A nanobody against a clostridial ABM domain protein

The target is an ABM domain-containing protein from Clostridia. The nanobody's site on it runs from a helical surface rich in charged side chains, across a hydrophobic loop, to a strand.

Target sequence: MITILAFMKALPGKENELAEVCALLANEVKVNEKGNFMYKVHVAAADPSEFILVEKYEDEQALEIHRNTAYLKEAKVKFQTLLAVPLQLKFLNELE

Starting nanobody sequence: EVQLVESGGGLVQAGGSLRLSCVASGITISDSFLAWYRQPPGNERDWVATIFDGRTSYADSVKGRFTVSRDNAKNTLYLQMNSLEPEDTATYYCWDWDREIWGQGTLVTVSS

Predicted complex (target, then binder):
Amino acid sequence: MITILAFMKALPGKENELAEVCALLANEVKVNEKGNFMYKVHVAAADPSEFILVEKYEDEQALEIHRNTAYLKEAKVKFQTLLAVPLQLKFLNELE
Amino acid sequence: EVQLVESGGGLVQAGGSLRLSCVASGITISDSFLAWYRQPPGNERDWVATIFDGRTSYADSVKGRFTVSRDNAKNTLYLQMNSLEPEDTATYYCWDWDREIWGQGTLVTVSS
């Protein structure tokens, strides 16, 4: 089980468009990626420009499938004009 | 194993130019979302420039002065830095988004 947090900061005025791109991306993952167990987009309660995506994959193979999808590539292109800085990832180990 | 190795840093006078290189192994530069970051002494890492799918973007502080590019045959990312200012003094890192991998950094010092 691989858990990832993706941190995004929207450019001023791009919050709604970023939310739409993330929602479409999450739907594509849900429909197409059997090895994905979670793909949930959140906005920070105190800052509407801060987004956090929570991802869970069965294994490295499932994650590599996600990395190579056409819809993720399309989302990455859109992120270049919607984010203030590049999206950052944190890989997590789940504690008992 | 993905590895990123930066080079080309050094001492340069204000108004000068430098070209940084980042040689990648374990990934194909042409398919990768890559960026340059910099860490000024005693400060956090700041984003500088990004390249993905033939598209580039820049932090406002470097726009018009810095150019990110790549050479797919050499699997190498470049940062051309022109009109350097003392405020550009930092350790410069290349970064791969998909795997959250950083290079070791290369120091750029801009003297007045």

All structures and outcomes here come from prediction, and none from measurement. Residues are numbered sequentially along each chain, without an antibody numbering scheme.

In the starting model, the nanobody's CDR2 lies against target K73, K76, V77 and Q80, while its F33, W47 and W95 gather around target P86. CDR3 reaches from target E64 and R67 across to L89 and F91. Each mutant is made from and compared with the current lead, which at first is the starting design.

1. The mutant with D to E at position 98 is predicted to bind far more weakly than the current lead. In CDR3, D98 forms a salt bridge with target K76 and a backbone hydrogen bond to target R67. Glutamate keeps the charge and adds only a methylene, yet the mutant has no reliable pose, which suggests that the reach of the carboxylate matters.

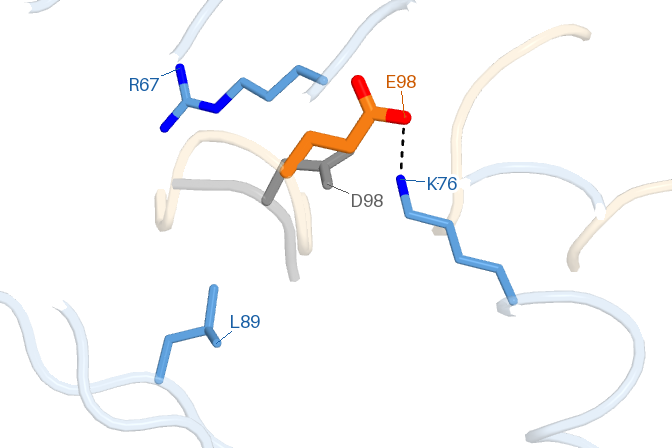
D to E at position 98, with the old side chain in gray, the new one in orange, and target R67, K76 and L89 in blue. Throughout, dashed lines are the polar contacts of just the one model drawn; only those that persist from model to model count as bonds in the text.

2. What F to Q at position 33 produces is much weaker predicted binding. This CDR1 phenylalanine rests against target K76, Q80 and P86, spanning helix and loop. With glutamine the nanobody cannot be placed with confidence, probably because a flexible polar amide is a poor substitute for a flat hydrophobic ring.

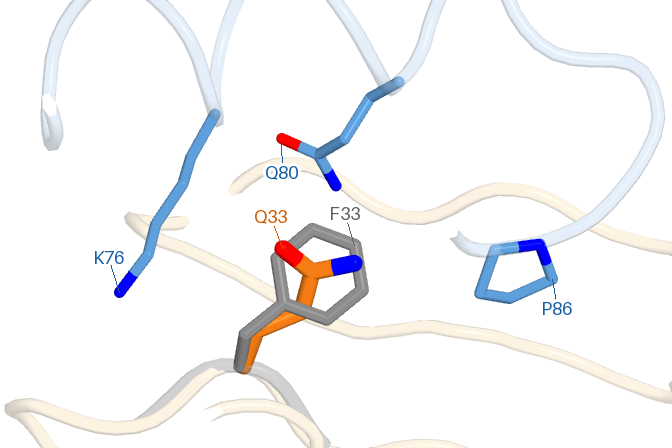
F to Q at position 33, overlaid on the lead's pose beside target K76, Q80 and P86.

3. Set against the current lead, the mutant with S to G at position 57 is predicted to bind far worse. S57, in CDR2, only grazes target Q80, so lost contact hardly explains why the docking becomes uncertain. Glycine may loosen the local backbone, but that is conjecture.

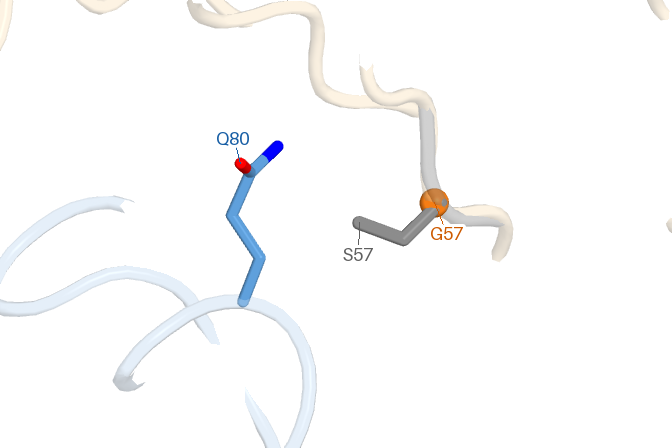
S to G at position 57, overlaid on the lead's pose near target Q80.

4. With W to F at position 97, predicted binding drops sharply. The CDR3 tryptophan lies against target K76 and L87 and hydrogen-bonds to the L87 backbone. Phenylalanine is smaller and lacks the indole NH, and either difference could be why no dependable complex emerges.

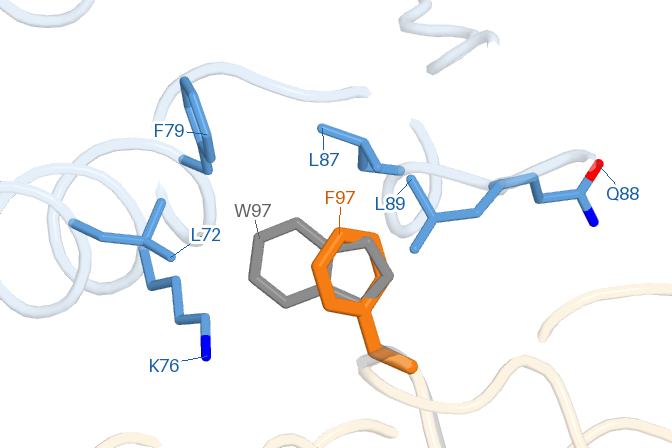
W to F at position 97, overlaid on the lead's pose among target K76, F79, L87 and L89.

5. When R to L at position 55 is modeled, the complex is strongly destabilized. R55 in CDR2 leans on target V77 and makes a backbone hydrogen bond to target Q80. Leucine could in principle do both, so these contacts do not readily explain why the mutant's placement is uncertain.

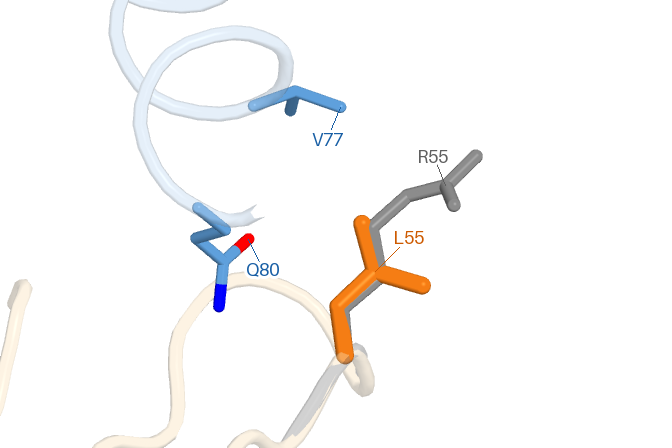
R to L at position 55, overlaid on the lead's pose with target V77 and Q80.

6. For F to D at position 52, computed binding is much weaker. The CDR2 ring sits against target K73, K76 and V77, whereas the aspartate mutant has no trustworthy pose. An acid might look suited to a pair of lysines, but their hydrocarbon stems, together with the valine, probably offer a surface that prefers a nonpolar partner.

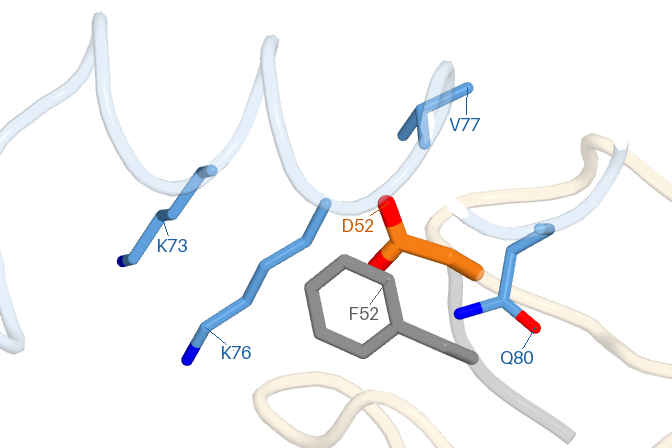
F to D at position 52, with target K73, K76, V77 and Q80.

7. The mutant with F to H at position 52 is expected to bind far more weakly than the current lead. Histidine keeps a flat ring to offer target K73, K76 and V77, but no clear binding mode results. It is smaller and more polar than phenylalanine, so ring shape alone appears insufficient.

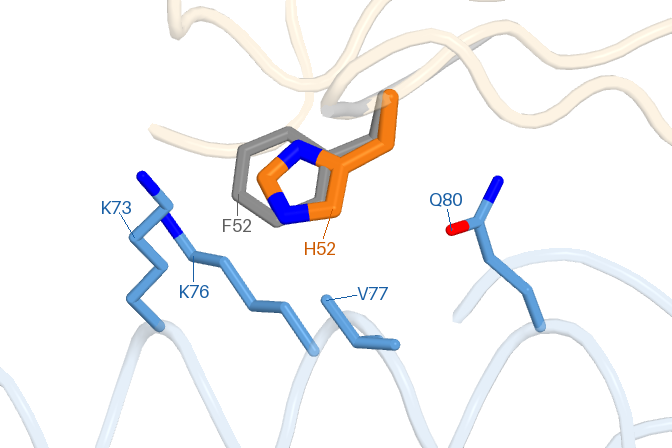
F to H at position 52, overlaid on the lead's pose with target K73, K76, V77 and Q80.

8. Together, F to M at position 33, F to H at position 52 and T to S at position 56 produce much weaker predicted binding. Both phenylalanines flanking target K76 are gone, along with a CDR2 threonine that only brushes target Q80, and the pose becomes unreliable. H52 is damaging by itself, so this says little about M33 or S56.

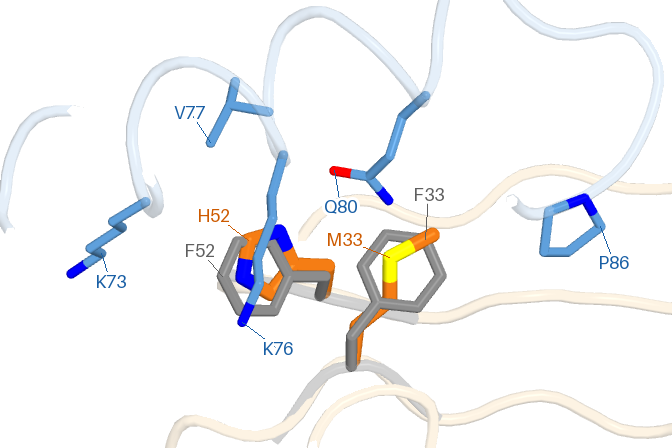
F to M at position 33 and F to H at position 52, overlaid on the lead's pose with target K73, K76, V77, Q80 and P86.

9. Compared with the current lead, A to V at position 35 is judged far worse in predicted binding. A35, at the end of CDR1, makes only glancing contact with target P86, and the valine mutant cannot be docked convincingly. A branched side chain may crowd the binder residues around that proline, although the contacts do not show this.

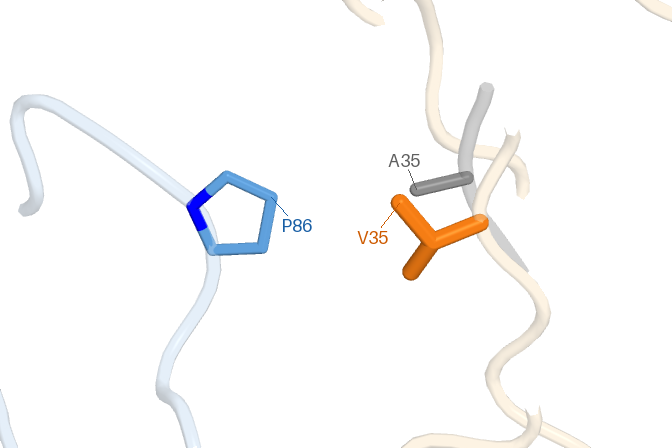
A to V at position 35, near target P86.

10. For F to H at position 33, computed binding goes down steeply. The phenylalanine's contacts with target K76, Q80 and P86 give way to an ill-defined complex. Since glutamine and histidine both fare badly here, the likely requirement is a broad nonpolar face.

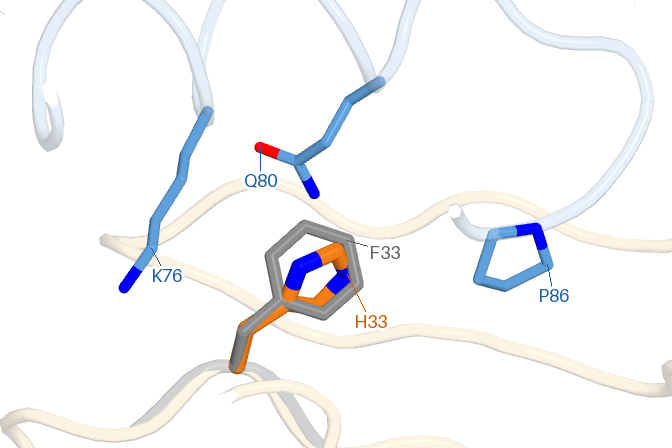
F to H at position 33, overlaid on the lead's pose with target K76, Q80 and P86.

11. T to I at position 50 greatly destabilizes the modeled complex. T50 in CDR2 sits just within reach of target Q80 and P86, and with isoleucine there is no secure pose to inspect. The extra bulk may not fit, or the hydroxyl may be needed; such faint contacts cannot settle which.

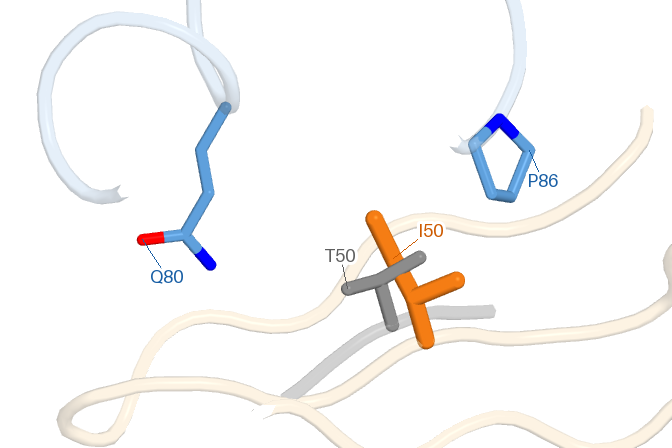
T to I at position 50, with target Q80 and P86.

12. For S to T at position 57, computed binding is tighter. Where serine only skims target Q80, threonine packs against it, and the binder's T50 now settles onto target P86. The added methyl plausibly fills a small gap while keeping the hydroxyl, and the order of threonine over serine over glycine also fits a benefit from a stiffer backbone. This mutant becomes the current lead.

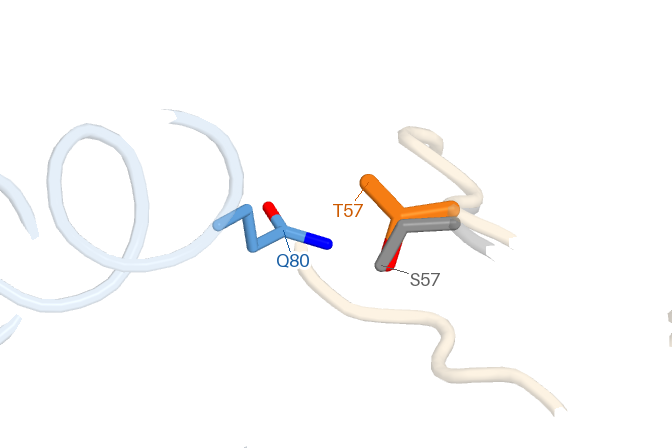
S to T at position 57, beside target Q80.

13. The mutant with D to R at position 98 is predicted to bind far more weakly than the current lead. D98 pairs with target K76 and, in this lead, rests against target R67 as well as making its backbone hydrogen bond. Arginine would bring a long, positive side chain to these basic residues, so repulsion and bulk are both likely reasons that no credible pose is found.

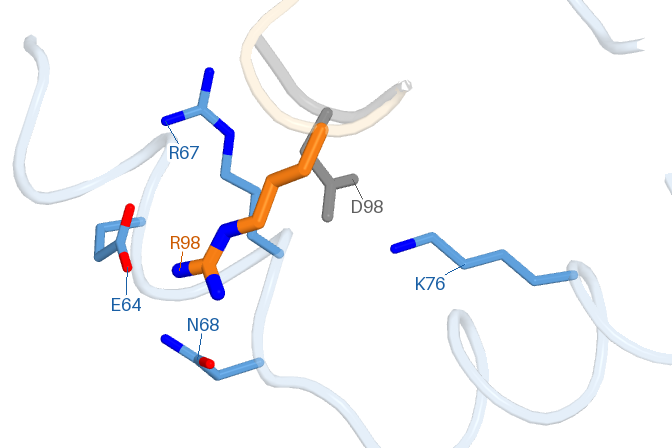
D to R at position 98, overlaid on the lead's pose with target E64, R67, N68 and K76.

14. What R to Y at position 99 produces is tighter predicted binding. The CDR3 arginine forms a salt bridge with target E64 but holds its charge close to target R67. Tyrosine hydrogen-bonds to E64 and still lies against R67, so relief of the repulsion apparently outweighs the lost salt bridge. Y99 joins T57 in the current lead.

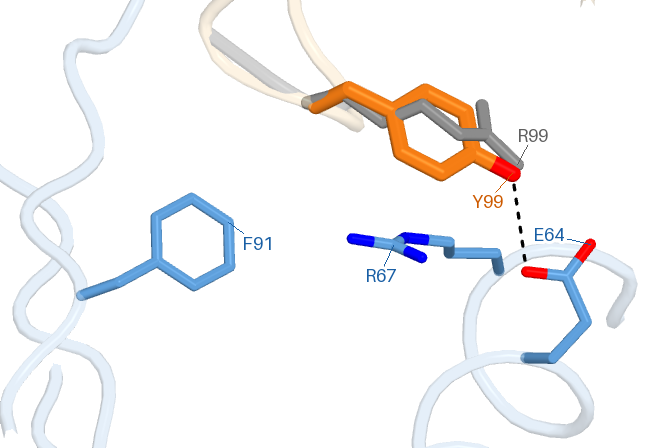
R to Y at position 99, with target E64, R67 and F91.

15. Assessed against this newer lead, D to E at position 98 is predicted to bind far worse. This time there is a pose to read, and glutamate retains both the salt bridge with target K76 and the backbone hydrogen bond to target R67. However, it no longer packs against R67, and the binder's W97 loses its contact with target F79. I infer that accommodating the longer acid disturbs the fit of CDR3.

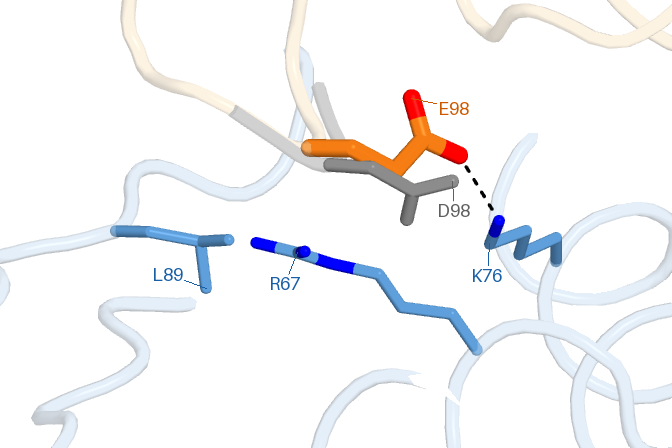
D to E at position 98, with target R67, K76 and L89.

16. With S to A at position 32, Y to R at position 99 and E to Q at position 100, predicted binding stays about level. Position 32 in CDR1 has no lasting target contact either way. R99 restores the salt bridge with target E64, along with the like charge near target R67. In CDR3, Q100 keeps the contacts E100 makes with target L89 and F91, including a hydrogen bond to the L89 backbone, and adds packing against target Q88, while the binder's W97 loses touch with L89. A gain at 100 may offset a loss at 99, but the effects are not separated. The current lead is unchanged.

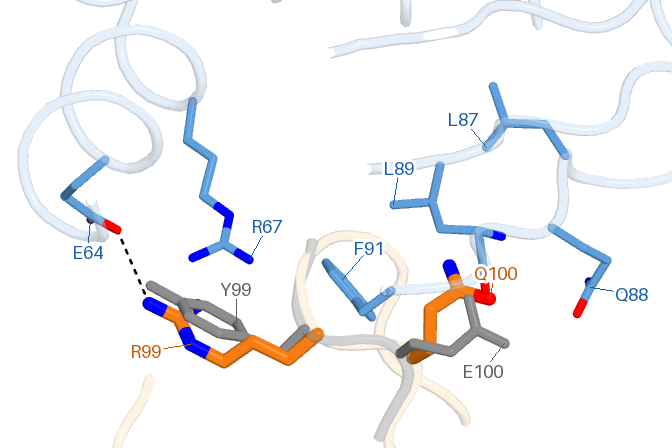
E to Q at position 100 and Y to R at position 99, with target E64, R67, Q88, L89 and F91.

17. When F to R at position 52 is modeled, the complex is severely destabilized. A positive charge replaces the ring that covers target K73, K76 and V77, and the nanobody's position becomes doubtful. The lysines may repel it, but aspartate and histidine also do poorly, so loss of the hydrophobic ring is the simplest shared explanation.

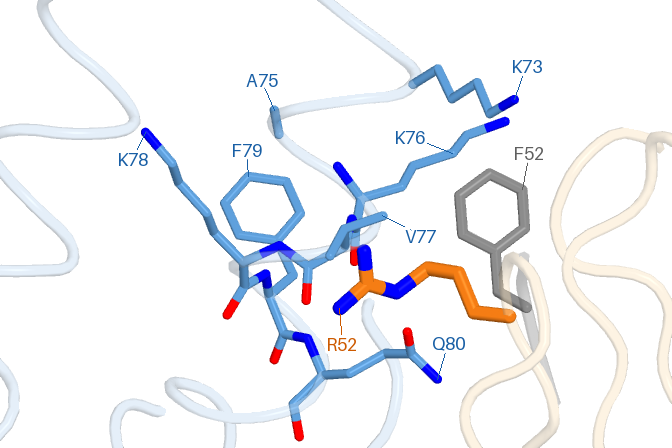
F to R at position 52, overlaid on the lead's pose with target K73, K76, V77 and their neighbors.

18. Together, I to V at position 29, G to D at position 54 and E to Q at position 100 give tighter computed binding. Neither position 29 in CDR1 nor position 54 in CDR2 holds a steady target contact before or after. Q100 again adds target Q88 while keeping L89, F91 and the hydrogen bond, and the binder's W97 again parts from L89. Glutamine is the visible candidate for the gain, but it is not tested alone, and the other substitutions could act indirectly. All three pass into the current lead.

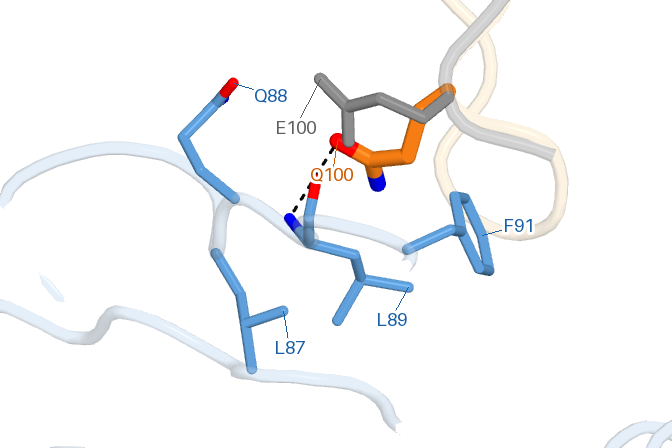
E to Q at position 100, with target L87, Q88, L89 and F91.

19. The mutant with Q to V at position 100 is expected to bind far more weakly than the current lead. Valine still touches target L89 and F91, but loses the contact with Q88 and the hydrogen bond to the L89 backbone. This strand seems to need a longer side chain with a polar tip, which both glutamate and glutamine provide. Q100 stays.

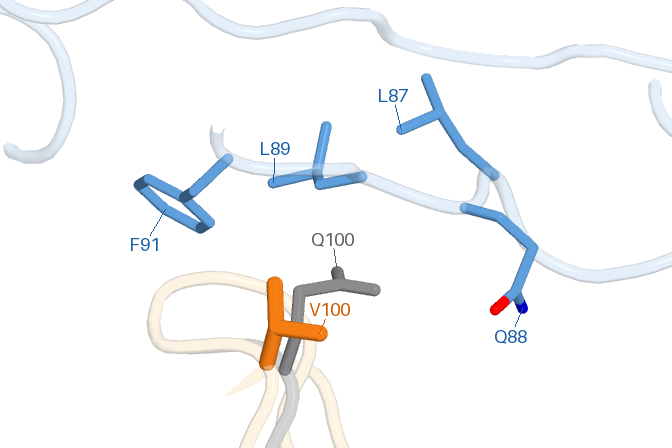
Q to V at position 100, with target L87, Q88, L89 and F91.

The best design is mutant 18, which is predicted to bind far better than the start and has a confidently modeled interface. It carries I to V at position 29, G to D at position 54, S to T at position 57, R to Y at position 99 and E to Q at position 100.

Final nanobody sequence: EVQLVESGGGLVQAGGSLRLSCVASGITVSDSFLAWYRQPPGNERDWVATIFDDRTTYADSVKGRFTVSRDNAKNTLYLQMNSLEPEDTATYYCWDWDYQIWGQGTLVTVSS

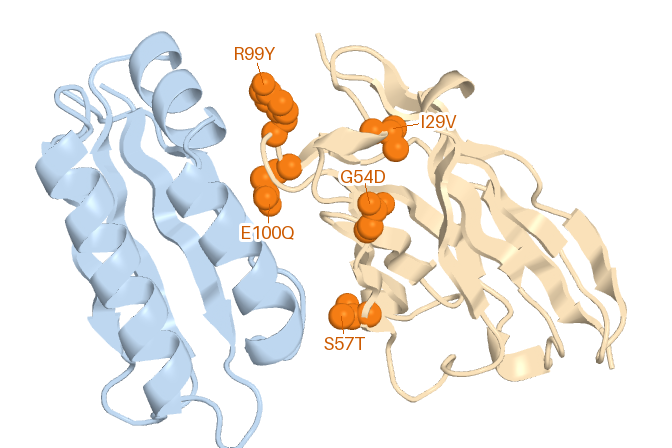
The whole final complex, with the target in pale blue, the binder in pale orange and the side chains that differ from the start as orange spheres.

Against this target, the predictions favor large hydrophobic rings around target K76: the binder's F33, F52 and W97, which in the final model also reach target Q80, V77 and L87, respectively. The binder's Y37, W47, T50 and W95 surround target P86, with Y37 also hydrogen-bonding to target Q88, and its D53 pairs with target K73. Of that second group only T50 is varied, so the others' roles rest on the modeled structure alone.

Around this core, the predictions favor threonine at binder position 57 against target Q80, a short acid at 98 for target K76, a neutral tyrosine at 99 between target E64 and R67, and a long polar side chain such as glutamine at 100 to reach the target's L89 backbone. They disfavor polar or charged replacements at 33 and 52, phenylalanine at 97, a longer or positive side chain at 98, leucine at 55 and valine at 100. Even lightly contacting positions call for care, since valine at 35, isoleucine at 50 and glycine at 57 each carry a large predicted cost.